Nanobody variants against a bacterial glutaredoxin

The starting design is a nanobody (VHH) with this sequence: EVQLVESGGGLVQPGGSLTLSCAASGFTISDYVYAWYRQAPGKKRELVAGVFEDGATFYMDSVKGRFTISRDNAKNSVYLQMNSLRAEDTAVYYCAAWEDDESRAGYWGQGTLVTVSS

Its target is a bacterial glutaredoxin: MSEIRQALEQAIEDNKICLFVKGTKEMPRCGFSASVIEIFKQLDVPFTCVDILADPRLRPELVSISQWPTTPQIFLNGEFIGGGDIIREMFANGELRPMVEQALAS

Co-folded model of the target and the binder:
């Protein structure tokens, strides 16, 4: 338990943009994960994807950190900002790009 | 459409046990994540425990080792076994369900009251 939690917390801390998705950046395993990955690709910024299907212990520990029971989960500068529906809404409204650019500048 | 109905709440003494049930109705529920939330007087609703569509479970630290969640697909039901109850477990308990991969607005039951008091 604490080993998996530490790894997740380290990934969130070490990466300015950290996406927890089903699958990889190159091979997403569901439409919601693919949708979020595509949004960040369109922003043309560096981002990290963590495949929560790679180890069955990852998903429960991630939920403990974020209090969010579904995937995908998006963290900016160590802060959980939302899931897939929230990210799609923010992108559509033009709110996501400034937030991401601010996270990268800090 | 998924509908969730909780039952099993009541008054119990500290150290006691209680089993909450959440009956789900809907045609296809296999892809749903189920969770129990609770809301104590004057506090925000908080996550307690849950079960993913593949059967894997999760528990918040405050209830690990005392609470056990299970699901019975044949009865379309989710259960929360609560043991070693404490006064701080007093709350209205809500069952909630999400289609996996997202939804800010999941499906919610009406709640069932658990009171832990001597």
């Amino acid at each position: 338990m604490s080993e998996i939690r530490q790894a997740l917390e380290q990934a969130i801390e070490d990466n300015k943009i950290c996406l927890f998705v089903k699958g990889t950046k190159e091979m997403p395993r569901c439409g919601f994960s693919a949708s979020v990955i595509e949004i960040f690709k369109q922003l043309d910024v560096p981002f990290t994807c963590v495949d929560i299907l790679a180890d069955p212990r990852l998903r429960p520990e991630l939920v403990s950190i974020s209090q969010w029971p579904t995937t995908p989960q998006i963290f900016l500068n160590g802060e959980f900002i939302g899931g897939g529906d929230i990210i799609r809404e923010m992108f559509a409204n033009g709110e996501l790009r400034p937030m991401v650019e601010q996270a990268l500048a800090s | 459409e998924v509908q969730l109905v909780e039952s099993g709440g009541g008054l119990v003494q500290p150290g006691g046990s209680l089993t909450l049930s959440c009956a789900a109705s809907g045609f296809t529920i296999s892809d749903y994540v189920y969770a129990w939330y609770r809301q104590a007087p004057g506090k925000k609703r908080e996550l307690v425990a849950g079960v993913f569509e593949d059967g894997a479970t999760f528990y918040m630290d405050s209830v690990k080792g005392r609470f056990t969640i299970s699901r019975d697909n044949a009865k379309n039901s989710v259960y929360l076994q609560m043991n070693s109850l404490r006064a701080e477990d007093t709350a209205v308990y809500y069952c909630a369900a999400w289609e996996d991969d997202e939804s800010r607005a999941g499906y919610w039951g009406q709640g069932t009251l658990v009171t832990v008091s001597s």

All structures and binding outcomes here come from computation, and none from experiment. Residues are numbered sequentially along each chain, not by an antibody scheme.

The nanobody sits on the target through CDR2, CDR3 and part of its framework. Binder Phe52 and Phe58 cover Pro60 and Val63 on a target helix, while framework Leu47 and Met60 meet target Gln67 and Ser64. In CDR3, Trp98 rests on the target loop at Pro69 and Thr70. Binder Glu53, Asp100 and Asp101 face a basic patch formed by target Lys22 and Arg59. Binder Glu102 lies by target Phe32 and Asp85, and binder Arg104 pairs with target Glu89. This design is the first running best.

Step 1. The F52L variant's predicted affinity sinks below that of the running best. In CDR2, Phe52 lies across target Arg59, Pro60 and Val63; with leucine, the binder cannot be placed reliably. Leucine is also hydrophobic, so the missing feature may be the ring's broad, flat face.

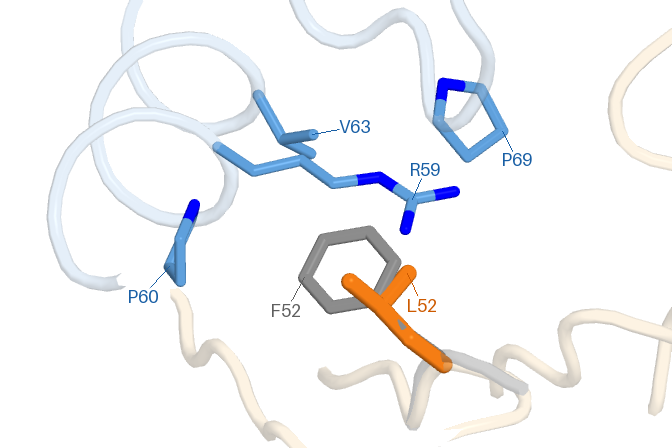
F52L laid onto the earlier design's pose, with the old side chain gray, the new one orange, and target Arg59, Pro60, Val63 and Pro69 blue. Each close-up shows one of several predicted models, with close polar atoms joined by dashes; the text follows the consensus of the predictions, so the two can differ.

Step 2. Computed against the running best, F58N/E99A/D101S is negative for binding. Beforehand, binder Phe58 covers target Pro60 and Val63, binder Glu99 grazes target Thr70, and binder Asp101 pairs with target Lys22. The variant has no dependable pose. Losing the aromatic cover is a plausible cost, but the three effects cannot be separated.

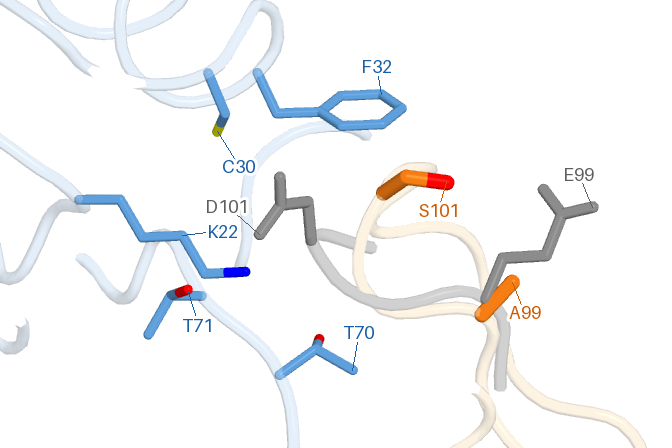
D101S and E99A beside target Lys22, Cys30, Phe32, Thr70 and Thr71.

Step 3. E102R appears highly beneficial to predicted binding. Glu102 in CDR3 holds a negative charge near target Asp85. Arginine forms a salt bridge there, keeps the contact with target Phe32 and adds a backbone hydrogen bond to target Thr70. Relief of charge repulsion likely contributes. Elsewhere, binder Asp61 pairs with target Arg5, while binder Asp100 loses its salt bridges. E102R is carried forward.

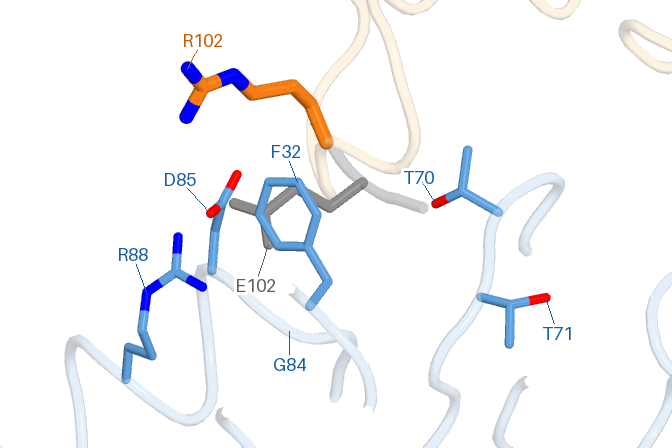
E102R among target Phe32, Thr70, Asp85 and Arg88.

Step 4. Owing to D101G, the modelled complex strengthens. Binder Asp101 at this point pairs with target Lys22 and Arg59 and leans on target Phe32 and Thr71. Glycine instead makes backbone-to-backbone hydrogen bonds with target Thr71 and Asp85, and binder Asp100 takes over the salt bridges. Without a side chain here, CDR3 can probably settle closer to the target. This variant becomes the running best.

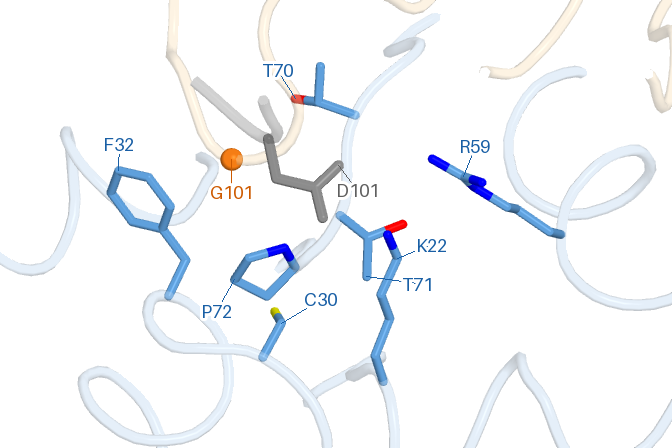
D101G with target Lys22, Phe32, Arg59 and Thr71.

Step 5. The entry for F52M reads: a greatly impaired binder, by prediction. Methionine still reaches target Arg59 and Pro60 but gives up the ring's contact with target Val63, and binder Asp100 slips off target Thr70. A narrow, flexible chain seems unable to cover this helix as phenylalanine does.

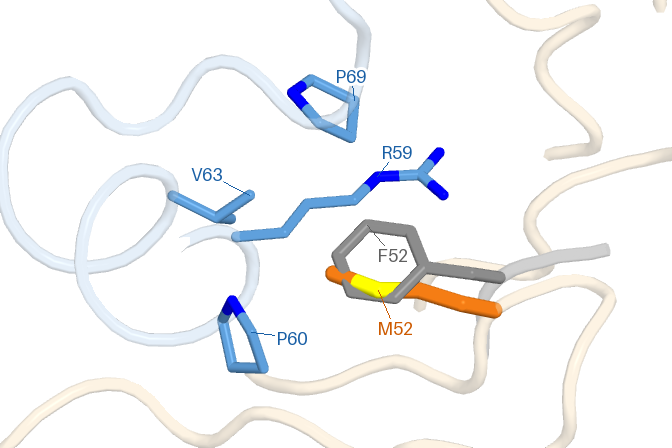
F52M against target Arg59, Pro60, Val63 and Pro69.

Step 6. Upon V33I, the complex is predicted to form more readily. Val33 in CDR1 only brushes target Arg59 and Pro69, whereas isoleucine sits against target Pro69 and Thr70. Its extra carbon probably fills a small gap while preserving the branched shape. The replacement is kept.

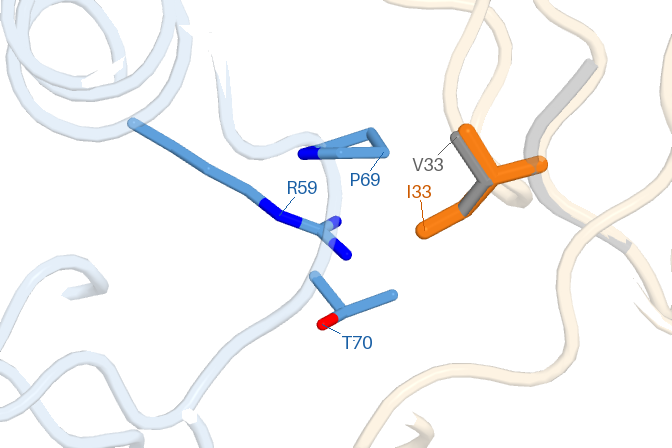
V33I next to target Arg59, Pro69 and Thr70.

Step 7. The G106A variant's computed affinity stays about level with the running best. Neither residue at this CDR3 position keeps in contact with the target. Binder Trp98 picks up target Trp68, to no clear benefit, and the running best is unchanged.

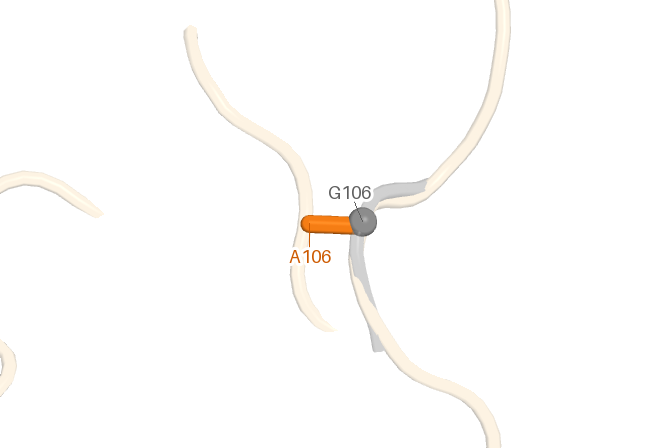
G106A, with no target residue near enough to draw.

Step 8. For W98E/D100S/S103W, the computed outcome is strongly negative for binding. Binder Glu98 merely skims the target's Pro69 and Thr70, where tryptophan lies firmly, and binder Ser100 lacks aspartate's salt bridges to target Lys22 and Arg59. Binder Trp103 reaches target Phe80 and Gly82 but forfeits serine's side-chain hydrogen bond to target Asp85. Any of these CDR3 losses could outweigh the added packing.

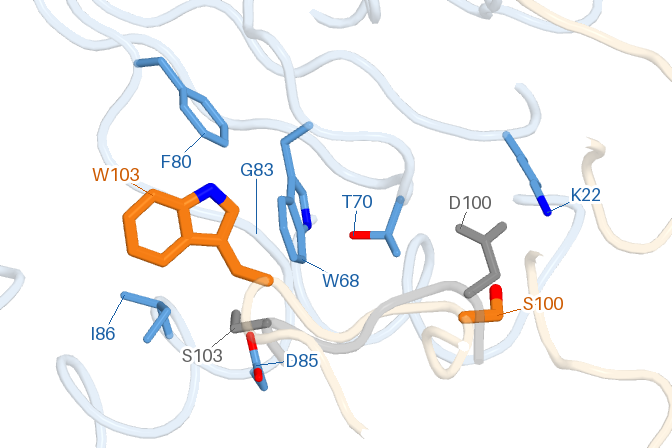
S103W and D100S with target Lys22, Trp68, Phe80, Asp85 and Ile86.

Step 9. F52R appears severely detrimental to modelled binding. Arginine hydrogen-bonds to the backbone of target Pro69, but leaves target Pro60 and Val63 and brings a positive charge up to target Arg59. Binder Glu53 and Asp100 both lose their pairing with that residue. Repulsion probably compounds the loss of the ring.

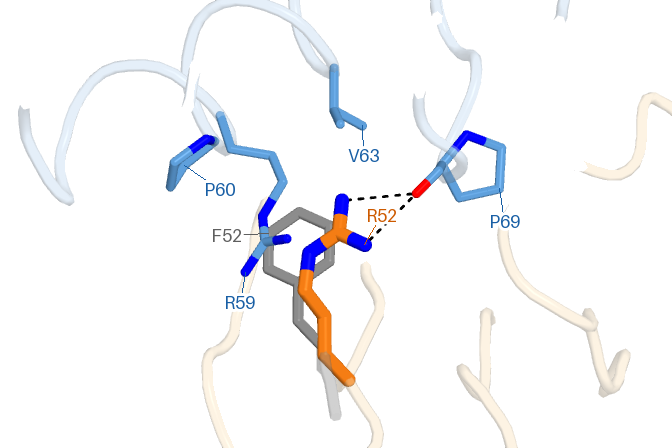
F52R near target Arg59, Pro60, Val63 and Pro69.

Step 10. Owing to I29V/Y34M/G106A, the complex is expected to strengthen. None of these CDR1 and CDR3 positions has a lasting target contact before or after. Binder Trp98 gains target Trp68, but it also does so with G106A alone, which is neutral, so the contacts do not explain the result. All three replacements are carried forward.

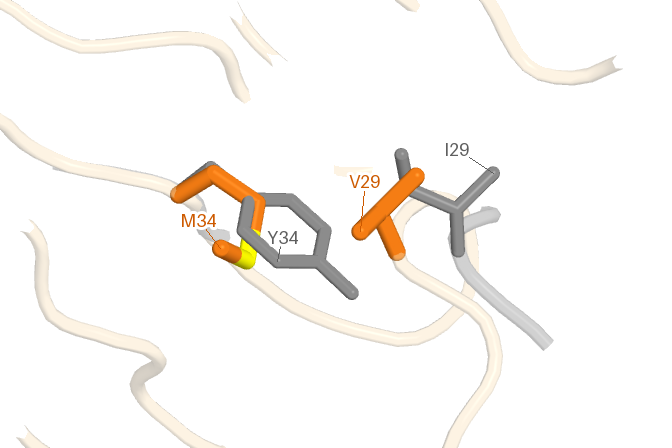
I29V and Y34M, with no target residue close enough to show.

Step 11. The entry for G101R carries the predicted verdict of an impaired binder. Arginine keeps glycine's backbone hydrogen bond with target Thr71 but loses the one with target Asp85. It also settles on target Phe32, which binder Arg102 lets go. The long side chain may be crowding its neighbour.

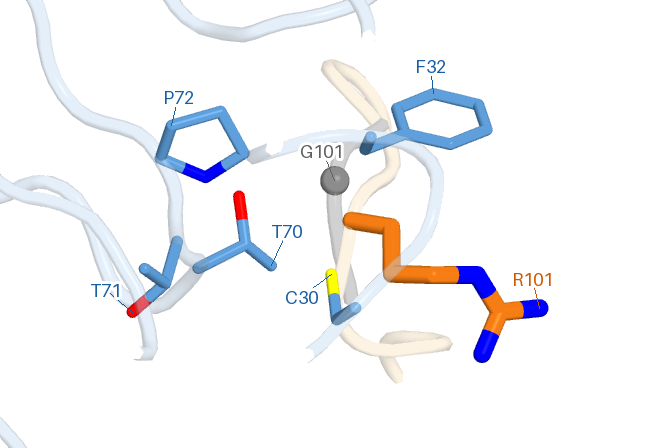
G101R beside target Cys30, Phe32, Thr70, Thr71 and Pro72.

Step 12. Upon F52D/D100W/G101L, the modelled complex forms far less readily. No trustworthy pose emerges, so the new contacts are unknown. The binder gives up the ring on target Pro60 and Val63, an acid paired with target Lys22 and Arg59, and the glycine lying against the target backbone. Each loss could contribute.

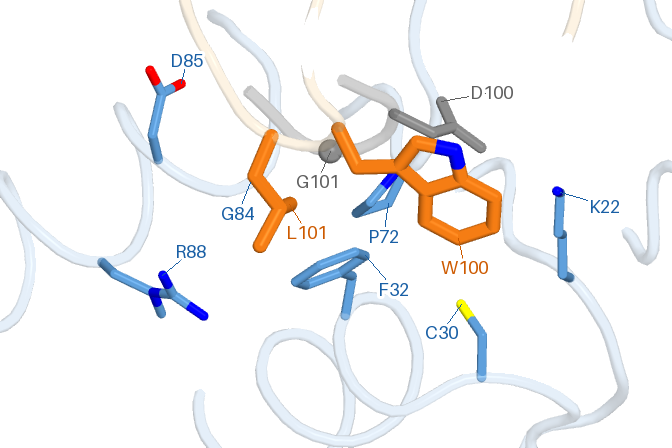
G101L and D100W with target Lys22, Phe32, Pro72 and Asp85.

Step 13. The F52K/G101K/S103F variant's predicted affinity falls far below that of the running best. Its placement on the target is uncertain. The lysines replace the ring beside positively charged target Arg59 and the glycine bonded to target Thr71 and Asp85, while phenylalanine removes a hydroxyl that bonds to target Asp85. Charge and bulk may both matter.

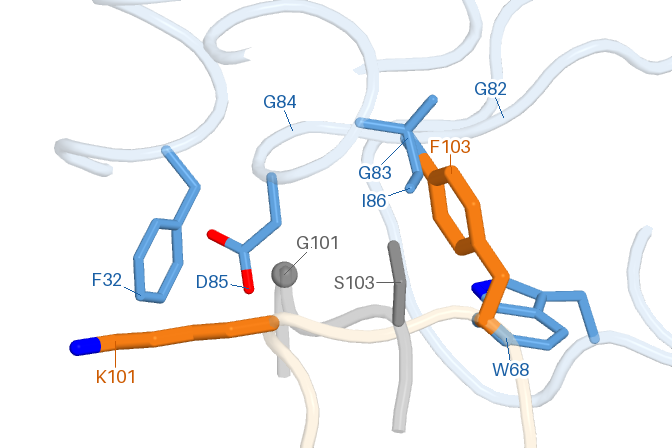
S103F and G101K with target Phe32, Trp68, Asp85 and Ile86.

Step 14. Computed against the running best, F52L/W98Y/G101D is sharply negative for binding. Binder Leu52 falls short of target Val63, and binder Tyr98 holds target Pro69 and Thr70 but not Trp68. Binder Asp101 touches target Phe32 without glycine's backbone hydrogen bonds. Steps 1 and 4 already disfavor this leucine and aspartate, so the effect of tyrosine remains open.

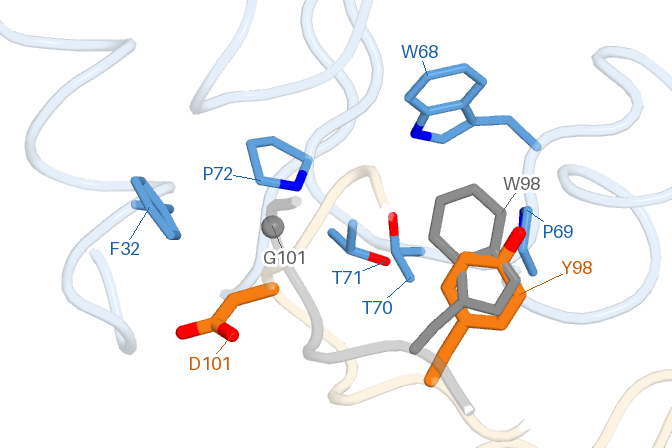
G101D and W98Y with target Phe32, Trp68, Pro69, Thr70 and Thr71.

Step 15. R102E appears detrimental to predicted binding. Glutamate keeps the backbone hydrogen bond to target Thr70, but leaves target Phe32 and returns a negative charge to the vicinity of target Asp85. Binder Gly101 loses its bond to that aspartate, and binder Trp98 loses target Trp68. Binder Arg102 no longer shows a salt bridge in the running best, so avoiding repulsion may matter more than pairing.

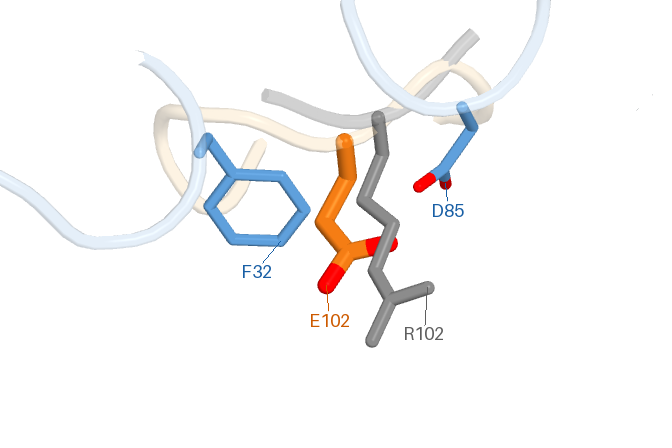
R102E near target Phe32 and Asp85.

Step 16. Owing to F58M, the computed complex weakens. Methionine in CDR2 retains the contacts with target Pro60 and Val63 and adds target Ser64. However, binder Met60 comes off target Val63, and binder Asp61 loses its hydrogen bond to target Ser64. The rigid ring may help seat the adjoining framework.

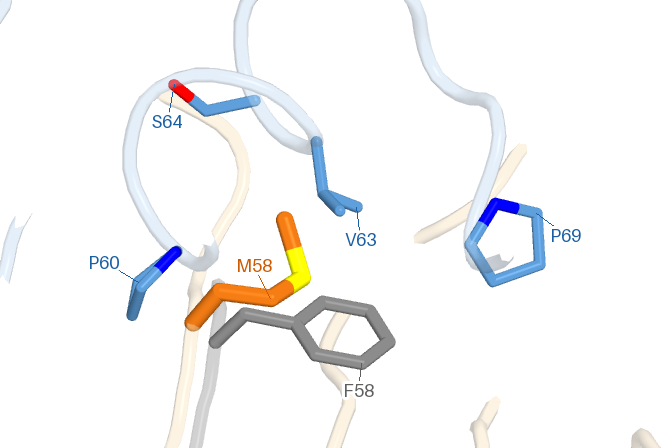
F58M against target Pro60, Val63, Ser64 and Pro69.

The best design overall is the step 10 variant, I29V/V33I/Y34M/D101G/E102R/G106A. Its interface is modelled with confidence, and it is predicted to bind far better than the start.

Its sequence: EVQLVESGGGLVQPGGSLTLSCAASGFTVSDYIMAWYRQAPGKKRELVAGVFEDGATFYMDSVKGRFTISRDNAKNSVYLQMNSLRAEDTAVYYCAAWEDGRSRAAYWGQGTLVTVSS

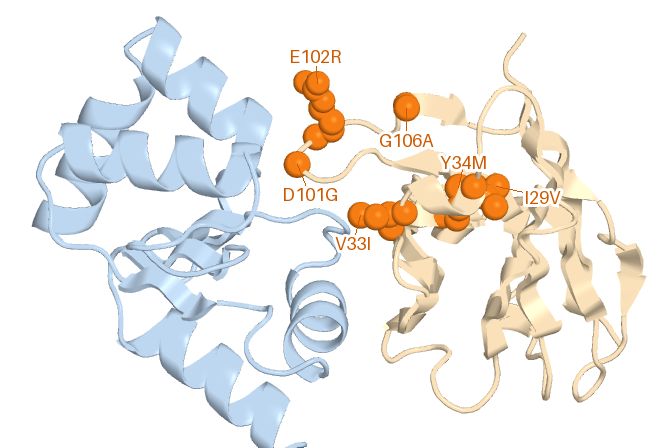
The whole final complex, with the target pale blue, the binder pale orange and the side chains that differ from the start as orange spheres.

On the target helix bearing Pro60 and Val63, the predictions favor aromatic rings at binder positions 52 and 58. Leucine, methionine and arginine each fall short at 52, as does methionine at 58. The target loop from Trp68 to Thr70 suits hydrophobic cover from binder Ile33 and Trp98, although the tryptophan is only ever replaced alongside other residues.

Further along CDR3, the favored arrangement has an acid at 100 facing target Lys22 and Arg59, glycine at 101 for close backbone pairing, and arginine at 102 on target Phe32. A small hydrogen-bonding serine at binder position 103 meets target Asp85. Single replacements support the choices at 101 and 102, whereas those at 100 and 103 rest on contacts and combined replacements. The predictions argue against removing either CDR2 ring, adding a side chain at binder position 101, or placing like charges next to target Arg59 and Asp85.